A tyrosine projecting from a helix, beside a strip of leucine, alanine and glycine, marks one side of the binding site on the DUF309 domain-containing protein from Paracoccaceae. Across the site lie several arginines and a lysine. The binder was a helical miniprotein of 65 residues. All structures and binding effects described here were computed, and none was tested by experiment.

Target sequence: MSPSPACWASYGEVLAREYSDTGYWRSHRLLTDAYCGQHSIGEDRRARQSLWIHMAALILHFEDGAGNETIVDFLRRAAKSRHGFDWLEMPEASLSVRLDEVHAAPDAAAHHAAVAQYARAVFDAWAVHHAAFRGLIEEVGA

Starting binder sequence: MSIQELILDFIKNHPDEFKKFIKELLDMDDEELKENSSEEDLRFFAHIFPFEAYMVVREWLEKNQ

The predicted pose of the binder on its target:
């Protein structure tokens, strides 16, 4: 499932903001992982893999307190993983989460707070699958 | 052009340069890269690592402009 044109445009503007101002960059990993858990890029293996590994990254962040370097190392290994990556139906709760407050953030502090709230909402929306994502983490080795 | 459109355009027009980046990022040997270097594979890697992908594109443009 592709993002709507408006949501894609908003995400692109937020990325540009993060990449052009070091004060905003800190939340980049969290923003990217949450966005991917809300917006599938398809139903093929790579699209399913993307969903699984980004949601696993949220588990590492929220449950394990993992730092950016640890999460990036996990993502590198998971991107090469031969896990089956079963198709998972997008939860209705995830579909209703909005990027609007991140996009509307007037400064870096507001941005970080909005990204944390956005990512928490997406993470919570996928709670029924957290055990499966944890299994991927254990298989790949965080 | 958005950051994502710029990256996707680079993958389409300069895939060999993007493959060099992916090989280094993921510590691939030549066989692994061959098995993971279709356009869809490259888009997938850019989707996971959009900042790193953007840095590669920006650096390339600076050197080749």
């Amino acid at each position: 499932m592709s993002p709507s044109p408006a949501c894609w445009a908003s995400y692109g503007e937020v990325l540009a903001r993060e990449y052009s101002d070091t004060g905003y960059w800190r939340s980049h990993r969290l923003l990217t992982d949450a966005y991917c858990g809300q917006h599938s890029i398809g139903e093929d293996r790579r699209a399913r893999q993307s969903l699984w590994i980004h949601m696993a990254a949220l588990i590492l962040h929220f449950e394990d307190g993992a730092g950016n370097e640890t999460i990036v190392d996990f993502l590198r290994r998971a991107a090469k993983s031969r896990h089956g990556f079963d198709w998972l139906e997008m939860p209705e709760a995830s579909l209703s989460v909005r990027l609007d407050e991140v996009h509307a953030a007037p400064d870096a502090a507001a941005h970080h707070a909005a990204v944390a709230q956005y990512a928490r909402a997406v993470f919570d929306a996928w709670a029924v699958h957290h055990a499966a994502f944890r299994g991927l983490i254990e298989e790949v080795g965080a | 052009m958005s950051i994502q459109e710029l990256i996707l355009d680079f993958i389409k027009n300069h895939p060999d340069e993007f493959k060099k980046f992916i090989k280094e990022l993921l510590d691939m040997d030549d066989e692994e890269l061959k098995e993971n270097s279709s356009e869809e594979d490259l888009r997938f890697f850019a989707h996971i690592f959009p900042f790193e992908a953007y840095m590669v594109v920006r650096e390339w443009l600076e050197k080749n402009q």

In the starting model, the binder's first and fifth helices met the target around Tyr19. Its fourth helix lay along target Arg46, Ser50 and Ile53, while its second helix and the following loop reached target Arg76 and Lys80. Each trial was compared with the working design, the best sequence up to that point.

## Trial 1: F44W and F49L

Together, F44W and F49L appeared to impair predicted binding. In the fourth helix, binder Trp44 kept the phenylalanine's contacts and added a hydrogen bond to the backbone of target Arg46. In the next loop, binder Phe49 had rested against target Leu75 and Arg76, whereas leucine only grazed the surface. The lost packing may have outweighed the new bond, although neither substitution was tried alone.

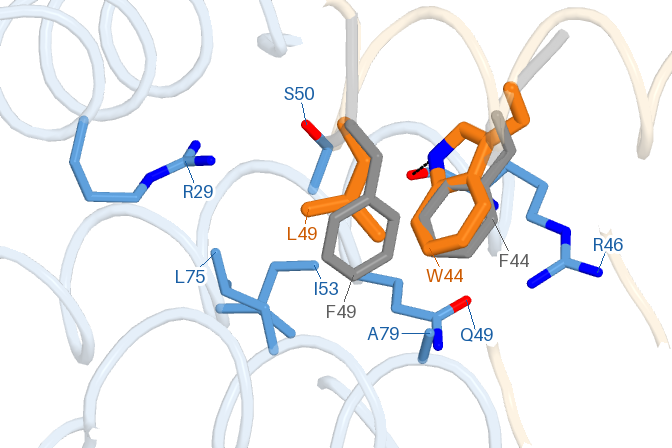
F44W and F49L near target Arg46, Ile53 and Leu75, with old side chains gray, new ones orange and target residues blue. The close-ups each come from a single predicted structure, whose polar contacts are dashed; only those that persist from model to model count as bonds in the text.

## Trial 2: E40D

With E40D introduced, predicted affinity held steady. Binder Glu40, in the fourth helix, had sat near the like charge of target Asp44, and the shorter aspartate made no lasting contact. Any repulsion was probably minor, and Glu40 stayed.

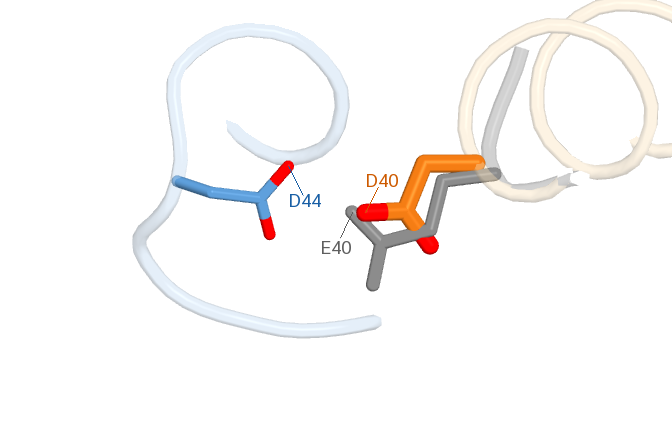
E40D beside target Asp44.

## Trial 3: L25F

In the L25F variant, the modeled interaction was strengthened. Binder Leu25, in the second helix, had offered target Arg76 only a backbone hydrogen bond. Phenylalanine kept it and also lay against the arginine, whose long, flat-tipped side chain is a good partner for an aromatic ring. Binder Asp27 gained a backbone bond to target Lys80 as well. L25F entered the working design.

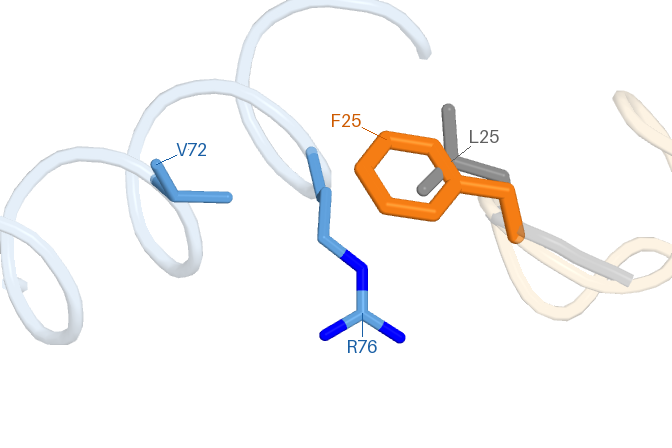
L25F with target Val72 and Arg76.

## Trial 4: E32D, N36L, F44L and F49W

The combination of E32D, N36L, F44L and F49W appeared to impair predicted binding severely. The salt bridge from binder position 32 moved from target Lys80 to Arg82, and Leu36 could not reproduce asparagine's hydrogen bond to target Arg46. Binder Leu44 lost touch with target Ala79, which Trp49 now reached. No single cause could be separated.

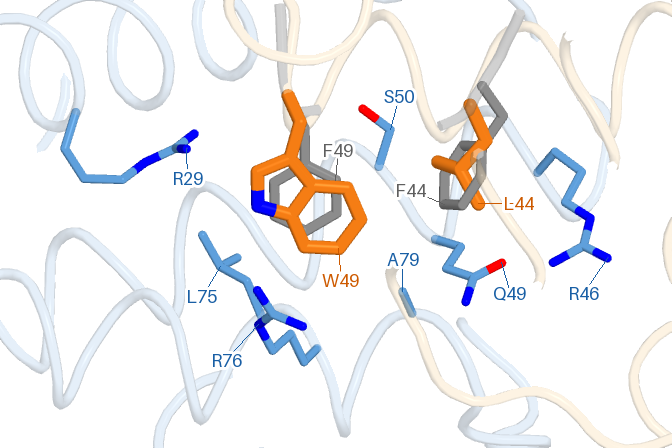
F44L and F49W among target Arg46, Leu75, Arg76 and Ala79.

## Trial 5: F25Y, M28L, E32F and E52A

With F25Y, M28L, E32F and E52A introduced, predicted affinity fell sharply. Binder Tyr25 kept the backbone bond to target Arg76 but not the ring contact. Binder Leu28 still met target Lys80, Phe32 replaced the salt bridge there with packing, and Ala52 gave up a faint contact with target Val72. Binder Leu26 and Asp27 also lost contacts with the lysine, suggesting that this whole edge had loosened.

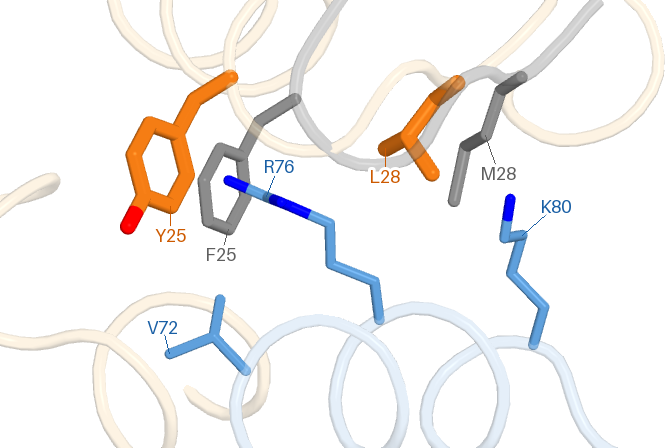
F25Y and M28L near target Val72, Arg76 and Lys80.

## Trial 6: F44Q

In the F44Q variant, the modeled interaction was greatly weakened. Binder Phe44 had nestled among target Arg46, Gln49, Ser50 and Ala79. Glutamine retained only the arginine and picked up target Ile41. Because this substitution stood alone, it showed that the position mattered, probably because a flexible polar chain covers this surface poorly compared with a broad nonpolar ring.

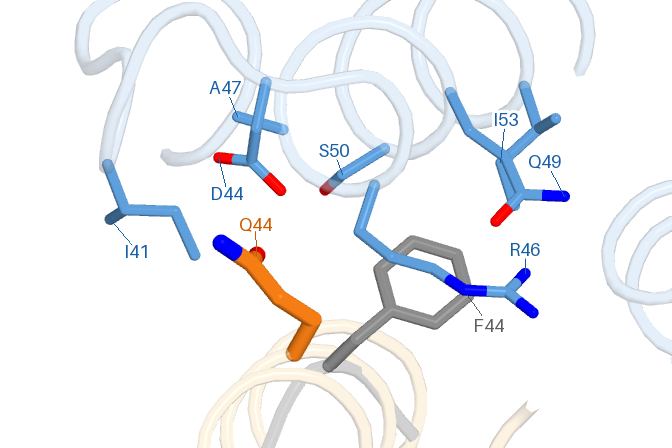
F44Q among target Ile41, Arg46, Gln49, Ser50 and Ile53.

## Trial 7: S2L, I3P, F45Y and F51Y

S2L, I3P, F45Y and F51Y together appeared to improve predicted binding. Binder Ser2 had only brushed target Trp8, but leucine lay across target Ala9, Gly12 and Glu13. Binder Pro3 kept isoleucine's contacts with target Leu15, Ala16 and Tyr19 and added Gly12, and proline is well tolerated at the start of a helix. Binder Tyr45 traded packing against target Ala79 for a hydrogen bond to Arg46, while Tyr51 preserved its predecessor's contacts with target Tyr19, Trp25 and His28. All four were carried forward, with the credit undivided.

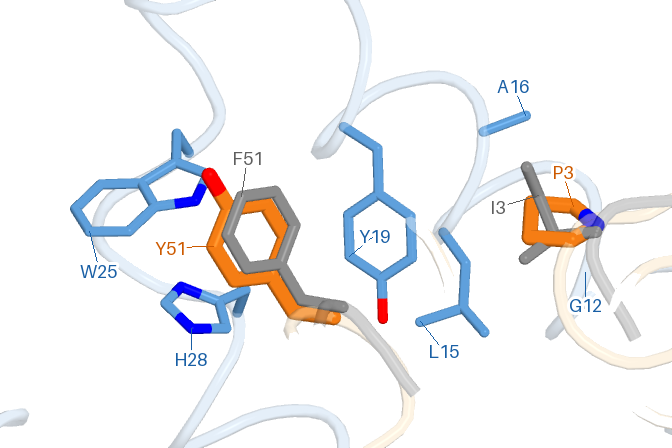
I3P and F51Y around target Leu15, Ala16, Tyr19, Trp25 and His28.

## Trial 8: P3E, L26H, D41S and Y54A

With P3E, L26H, D41S and Y54A introduced, predicted affinity fell steeply. The variant could not be placed reliably on the target, so its contacts were unknown. Binder Pro3 and Tyr54 had flanked target Tyr19, Leu26 had met target Arg76 and Lys80, and Asp41 had paired with target Arg46. Disturbing these separate regions at once may have left too little to hold the binder in position.

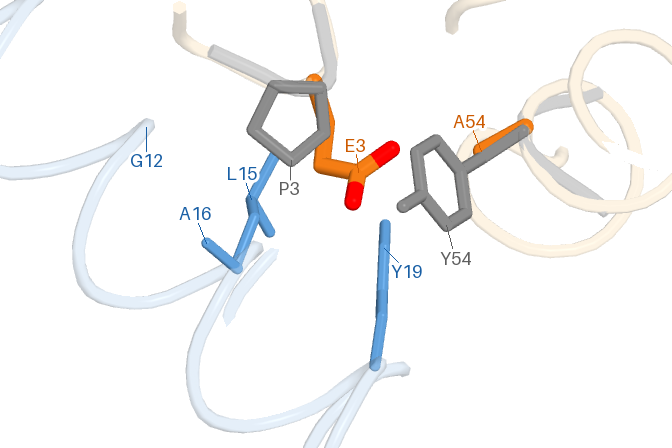
P3E and Y54A, with the variant superimposed on the earlier design's pose, near target Leu15, Ala16 and Tyr19.

## Trial 9: L2S and H47N

In the variant carrying L2S and H47N, the modeled interaction was preserved. Binder Ser2 touched only target Gly12. In the fourth helix, binder position 47 exchanged packing against target Cys36 and Ile41 for hydrogen bonds to Ser50 and His54. A loss and a gain may have canceled, or both may have been small. Neither was kept.

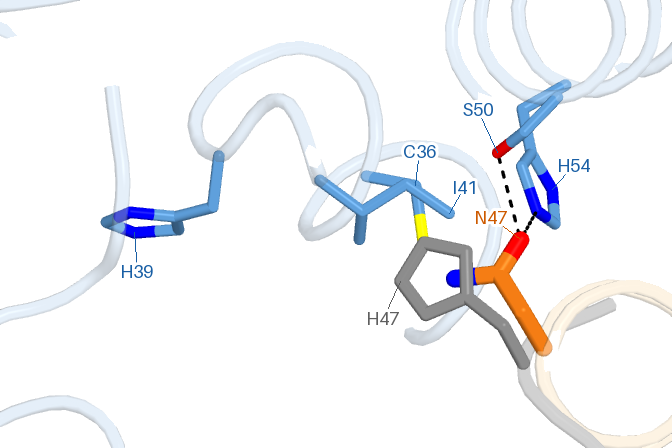
H47N among target Cys36, Ile41, Ser50 and His54.

## Trial 10: H47M, I48N, P50M and Y54W

H47M, I48N, P50M and Y54W together appeared to impair predicted binding. Binder Asn48 bonded to target Ser50 and His54 but lost isoleucine's contact with Ile53 and its backbone bond to Arg29. Binder Met47 moved to target Trp8, Met50 left target Thr32 for Leu15 and Tyr19, and Trp54 stayed against that tyrosine. The new polar bonds may have been poor compensation for the rearranged nonpolar center.

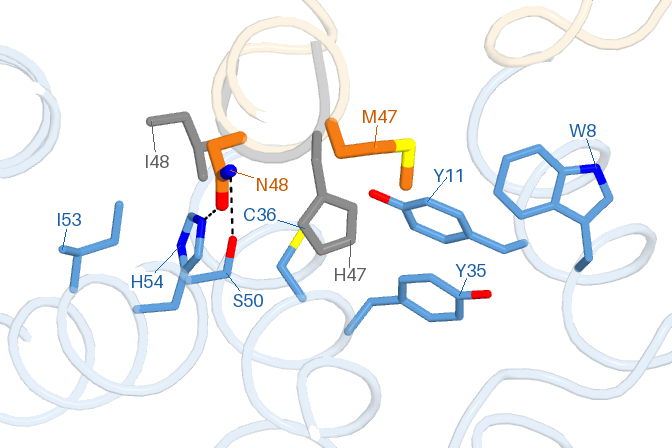
I48N and H47M near target Trp8, Cys36, Ser50, Ile53 and His54.

## Trial 11: E32D and Y54W

With E32D and Y54W introduced, predicted affinity fell. In the third helix, the shorter binder Asp32 lost the salt bridge to target Lys80. In the fifth, Trp54 met target Tyr19 as tyrosine had, finding no new partner for its larger ring. Either substitution could have been responsible.

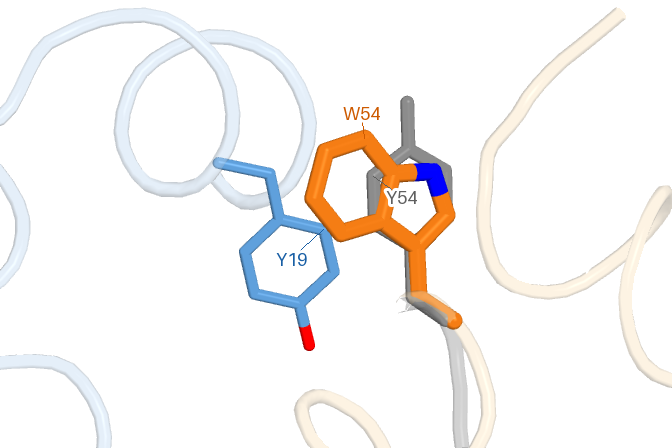
Y54W beside target Tyr19.

## Trial 12: H47S and V56A

In the variant carrying H47S and V56A, the modeled interaction was strengthened. Binder Ser47 only skimmed target Thr32 and Cys36, and position 56, in the fifth helix, made no lasting target contact before or after. Nearby, binder Tyr45 gained target Ala79 and Ile48 gained target Leu75, but other contacts disappeared. Smaller side chains may have let the helices settle, though the contacts gave no clear explanation. Both substitutions joined the working design.

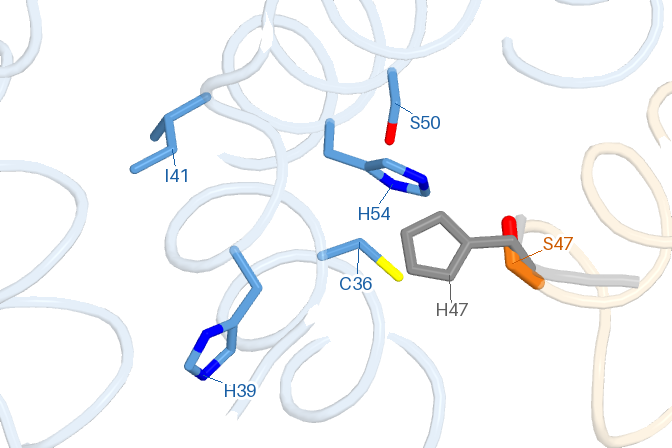
H47S near target Cys36, Ile41, Ser50 and His54.

## Trial 13: F25A and D41E

F25A with D41E appeared to impair predicted binding. Binder Glu41 kept the salt bridge to target Arg46 and added packing, whereas Ala25 scarcely reached target Arg76. Binder Asp27 and Met28 also let go of target Lys80. Given the gain from L25F alone, removal of the ring was the likelier cause.

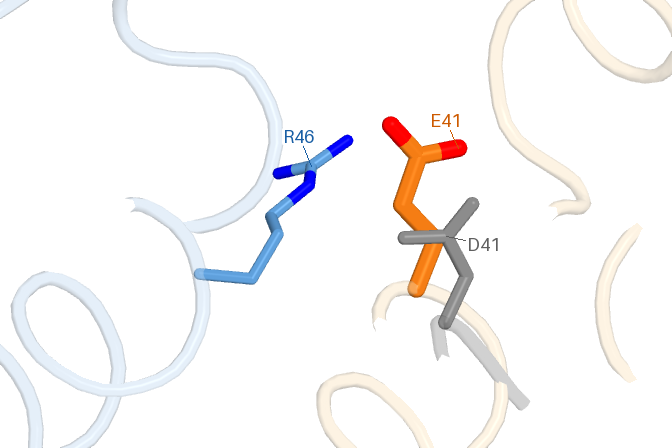
D41E beside target Arg46.

## Trial 14: D27N

With D27N introduced, predicted affinity was essentially unchanged. This binder loop residue bonded to target Lys80 through its backbone, which asparagine did equally well. The charge seemed unimportant, and Asp27 remained.

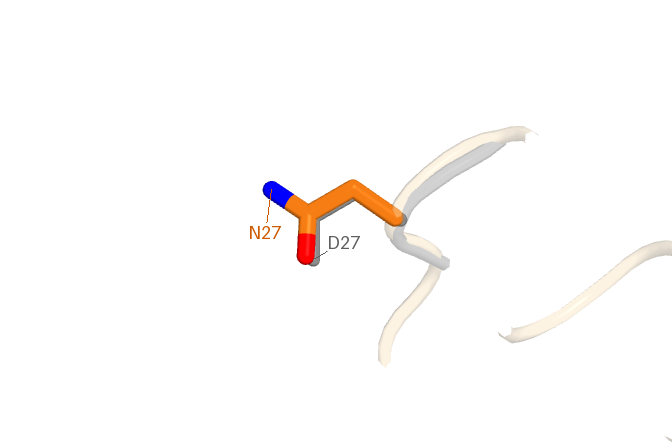
D27N, with no target residue near enough to be drawn.

## Trial 15: E32Q

In the E32Q variant, the modeled interaction was preserved. Binder Gln32 made only a glancing contact with target Lys80 in place of the salt bridge. That ion pair therefore seemed to contribute little, as is common where water competes for both charges. Glu32 was retained.

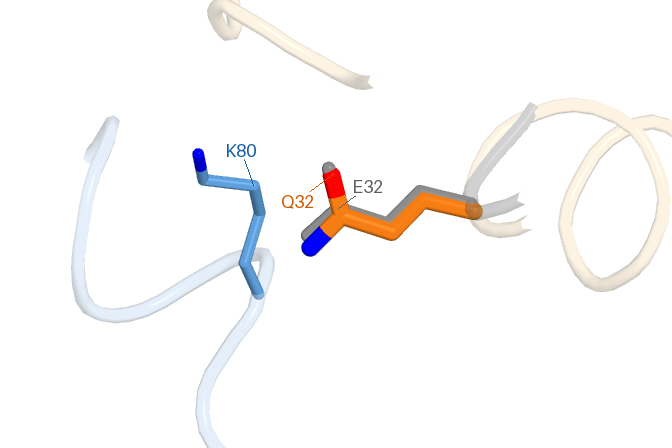
E32Q beside target Lys80.

## Trial 16: M28F, E32V, Y45W and I48M

M28F, E32V, Y45W and I48M together appeared to impair predicted binding. Binder Phe28 still lay against target Lys80, while Val32 lost the salt bridge. Binder Trp45 kept target Ala79 but not the bond to Arg46, and Met48 kept target Ile53 and His54 but not Leu75. Since the salt bridge had seemed dispensable, poorer fit along the fourth helix was a plausible cause.

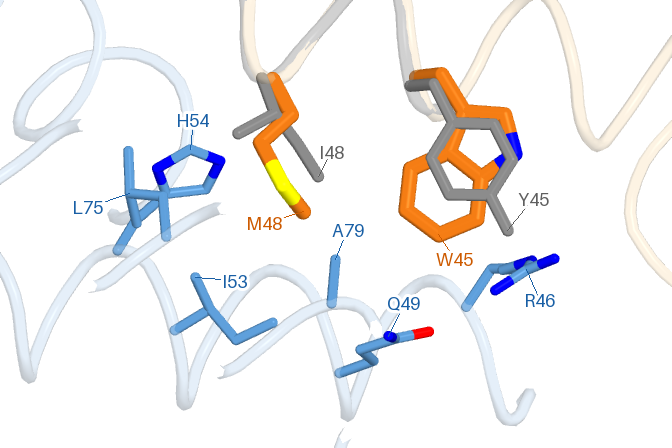
I48M and Y45W among target Arg46, Ile53, His54, Leu75 and Ala79.

## Trial 17: P3I, M28F, N36E and Y51W

With P3I, M28F, N36E and Y51W introduced, predicted affinity held steady. Binder Ile3, Phe28 and Trp51 reproduced their predecessors' contacts. In the loop before the fourth helix, binder Glu36 replaced a hydrogen bond to target Arg46 with salt bridges to Arg45, Arg46 and Arg82. The added charge pairing brought no net benefit in this combination, and none of the four was kept.

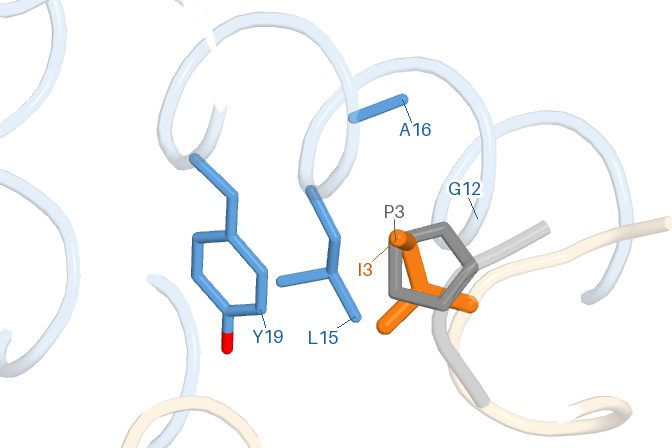
P3I against target Gly12, Leu15, Ala16 and Tyr19.

## Trial 18: P3E, F25L, E40N and E52V

In the variant carrying P3E, F25L, E40N and E52V, the modeled interaction was greatly weakened. Binder Glu3 kept proline's neighbors but brought a charge against nonpolar target Leu15 and Ala16, and Leu25 gave up the ring contact with target Arg76. Both probably hurt. Binder Asn40 gained a hydrogen bond to target Asp44, while Val52 lost a faint contact with target Val72.

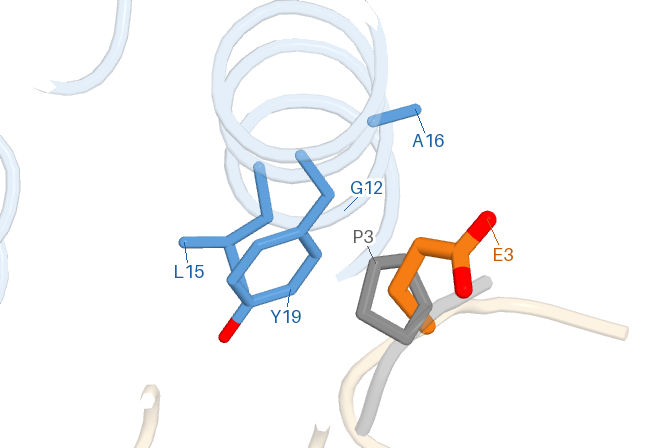
P3E against target Gly12, Leu15, Ala16 and Tyr19.

## Trial 19: Y45F

Y45F appeared to have no effect on predicted binding. Without its hydroxyl, binder position 45 lost the hydrogen bond to target Arg46 but still covered target Ala79. The bond thus seemed to add little, and Tyr45 stayed.

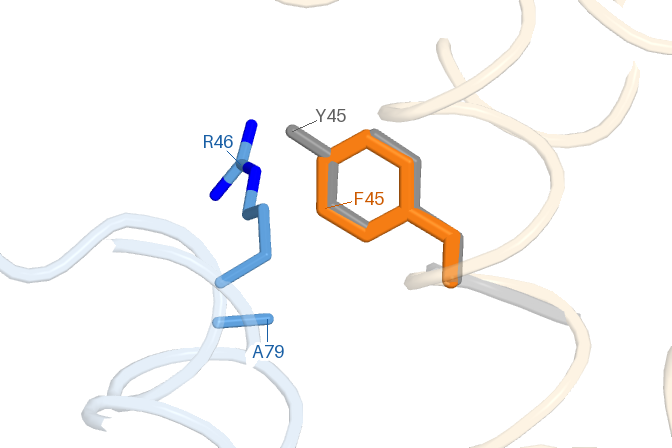
Y45F with target Arg46 and Ala79.

## The final design

The best design was the one reached in trial 12. It carried S2L, I3P, L25F, F45Y, H47S, F51Y and V56A, had a confidently modeled interface, and was predicted to bind far better than the starting binder.

Final binder sequence: MLPQELILDFIKNHPDEFKKFIKEFLDMDDEELKENSSEEDLRFYASIFPYEAYMAVREWLEKNQ

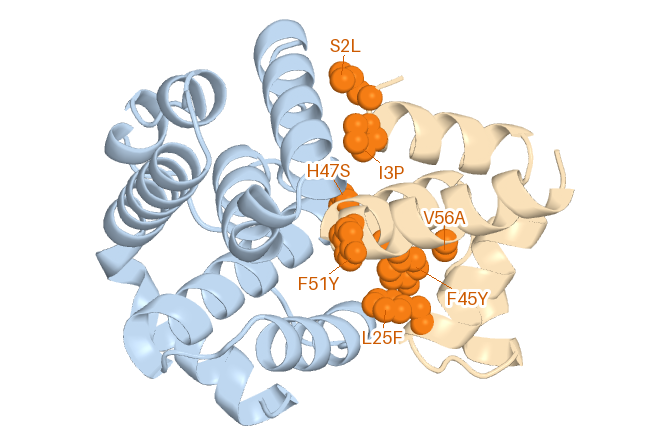
The final complex, with the target pale blue, the binder pale orange and side chains that differ from the start as orange spheres.

The predictions favored phenylalanine at binder position 44, against target Arg46, Gln49 and Ser50, and at position 25, against target Arg76. Single substitutions supported both. Evidence from combined substitutions also favored Ile48 against target Ile53, His54 and Leu75, with Phe49 beside it. Around target Tyr19, the better models had proline or isoleucine at binder position 3, an aromatic residue at 51 and tyrosine at 54. Tyrosine and phenylalanine served equally at 45, and small residues at 47 and 56 helped as a pair.

Polar contacts at the rim mattered less: the charges at binder positions 27 and 32 could each be removed without predicted cost. The predictions argued against glutamine at 44 and, less directly, against asparagine at 48, glutamate at 3 and loss of the ring at 25. Overall, they favored well-fitted nonpolar and aromatic contacts over additional hydrogen bonds or salt bridges.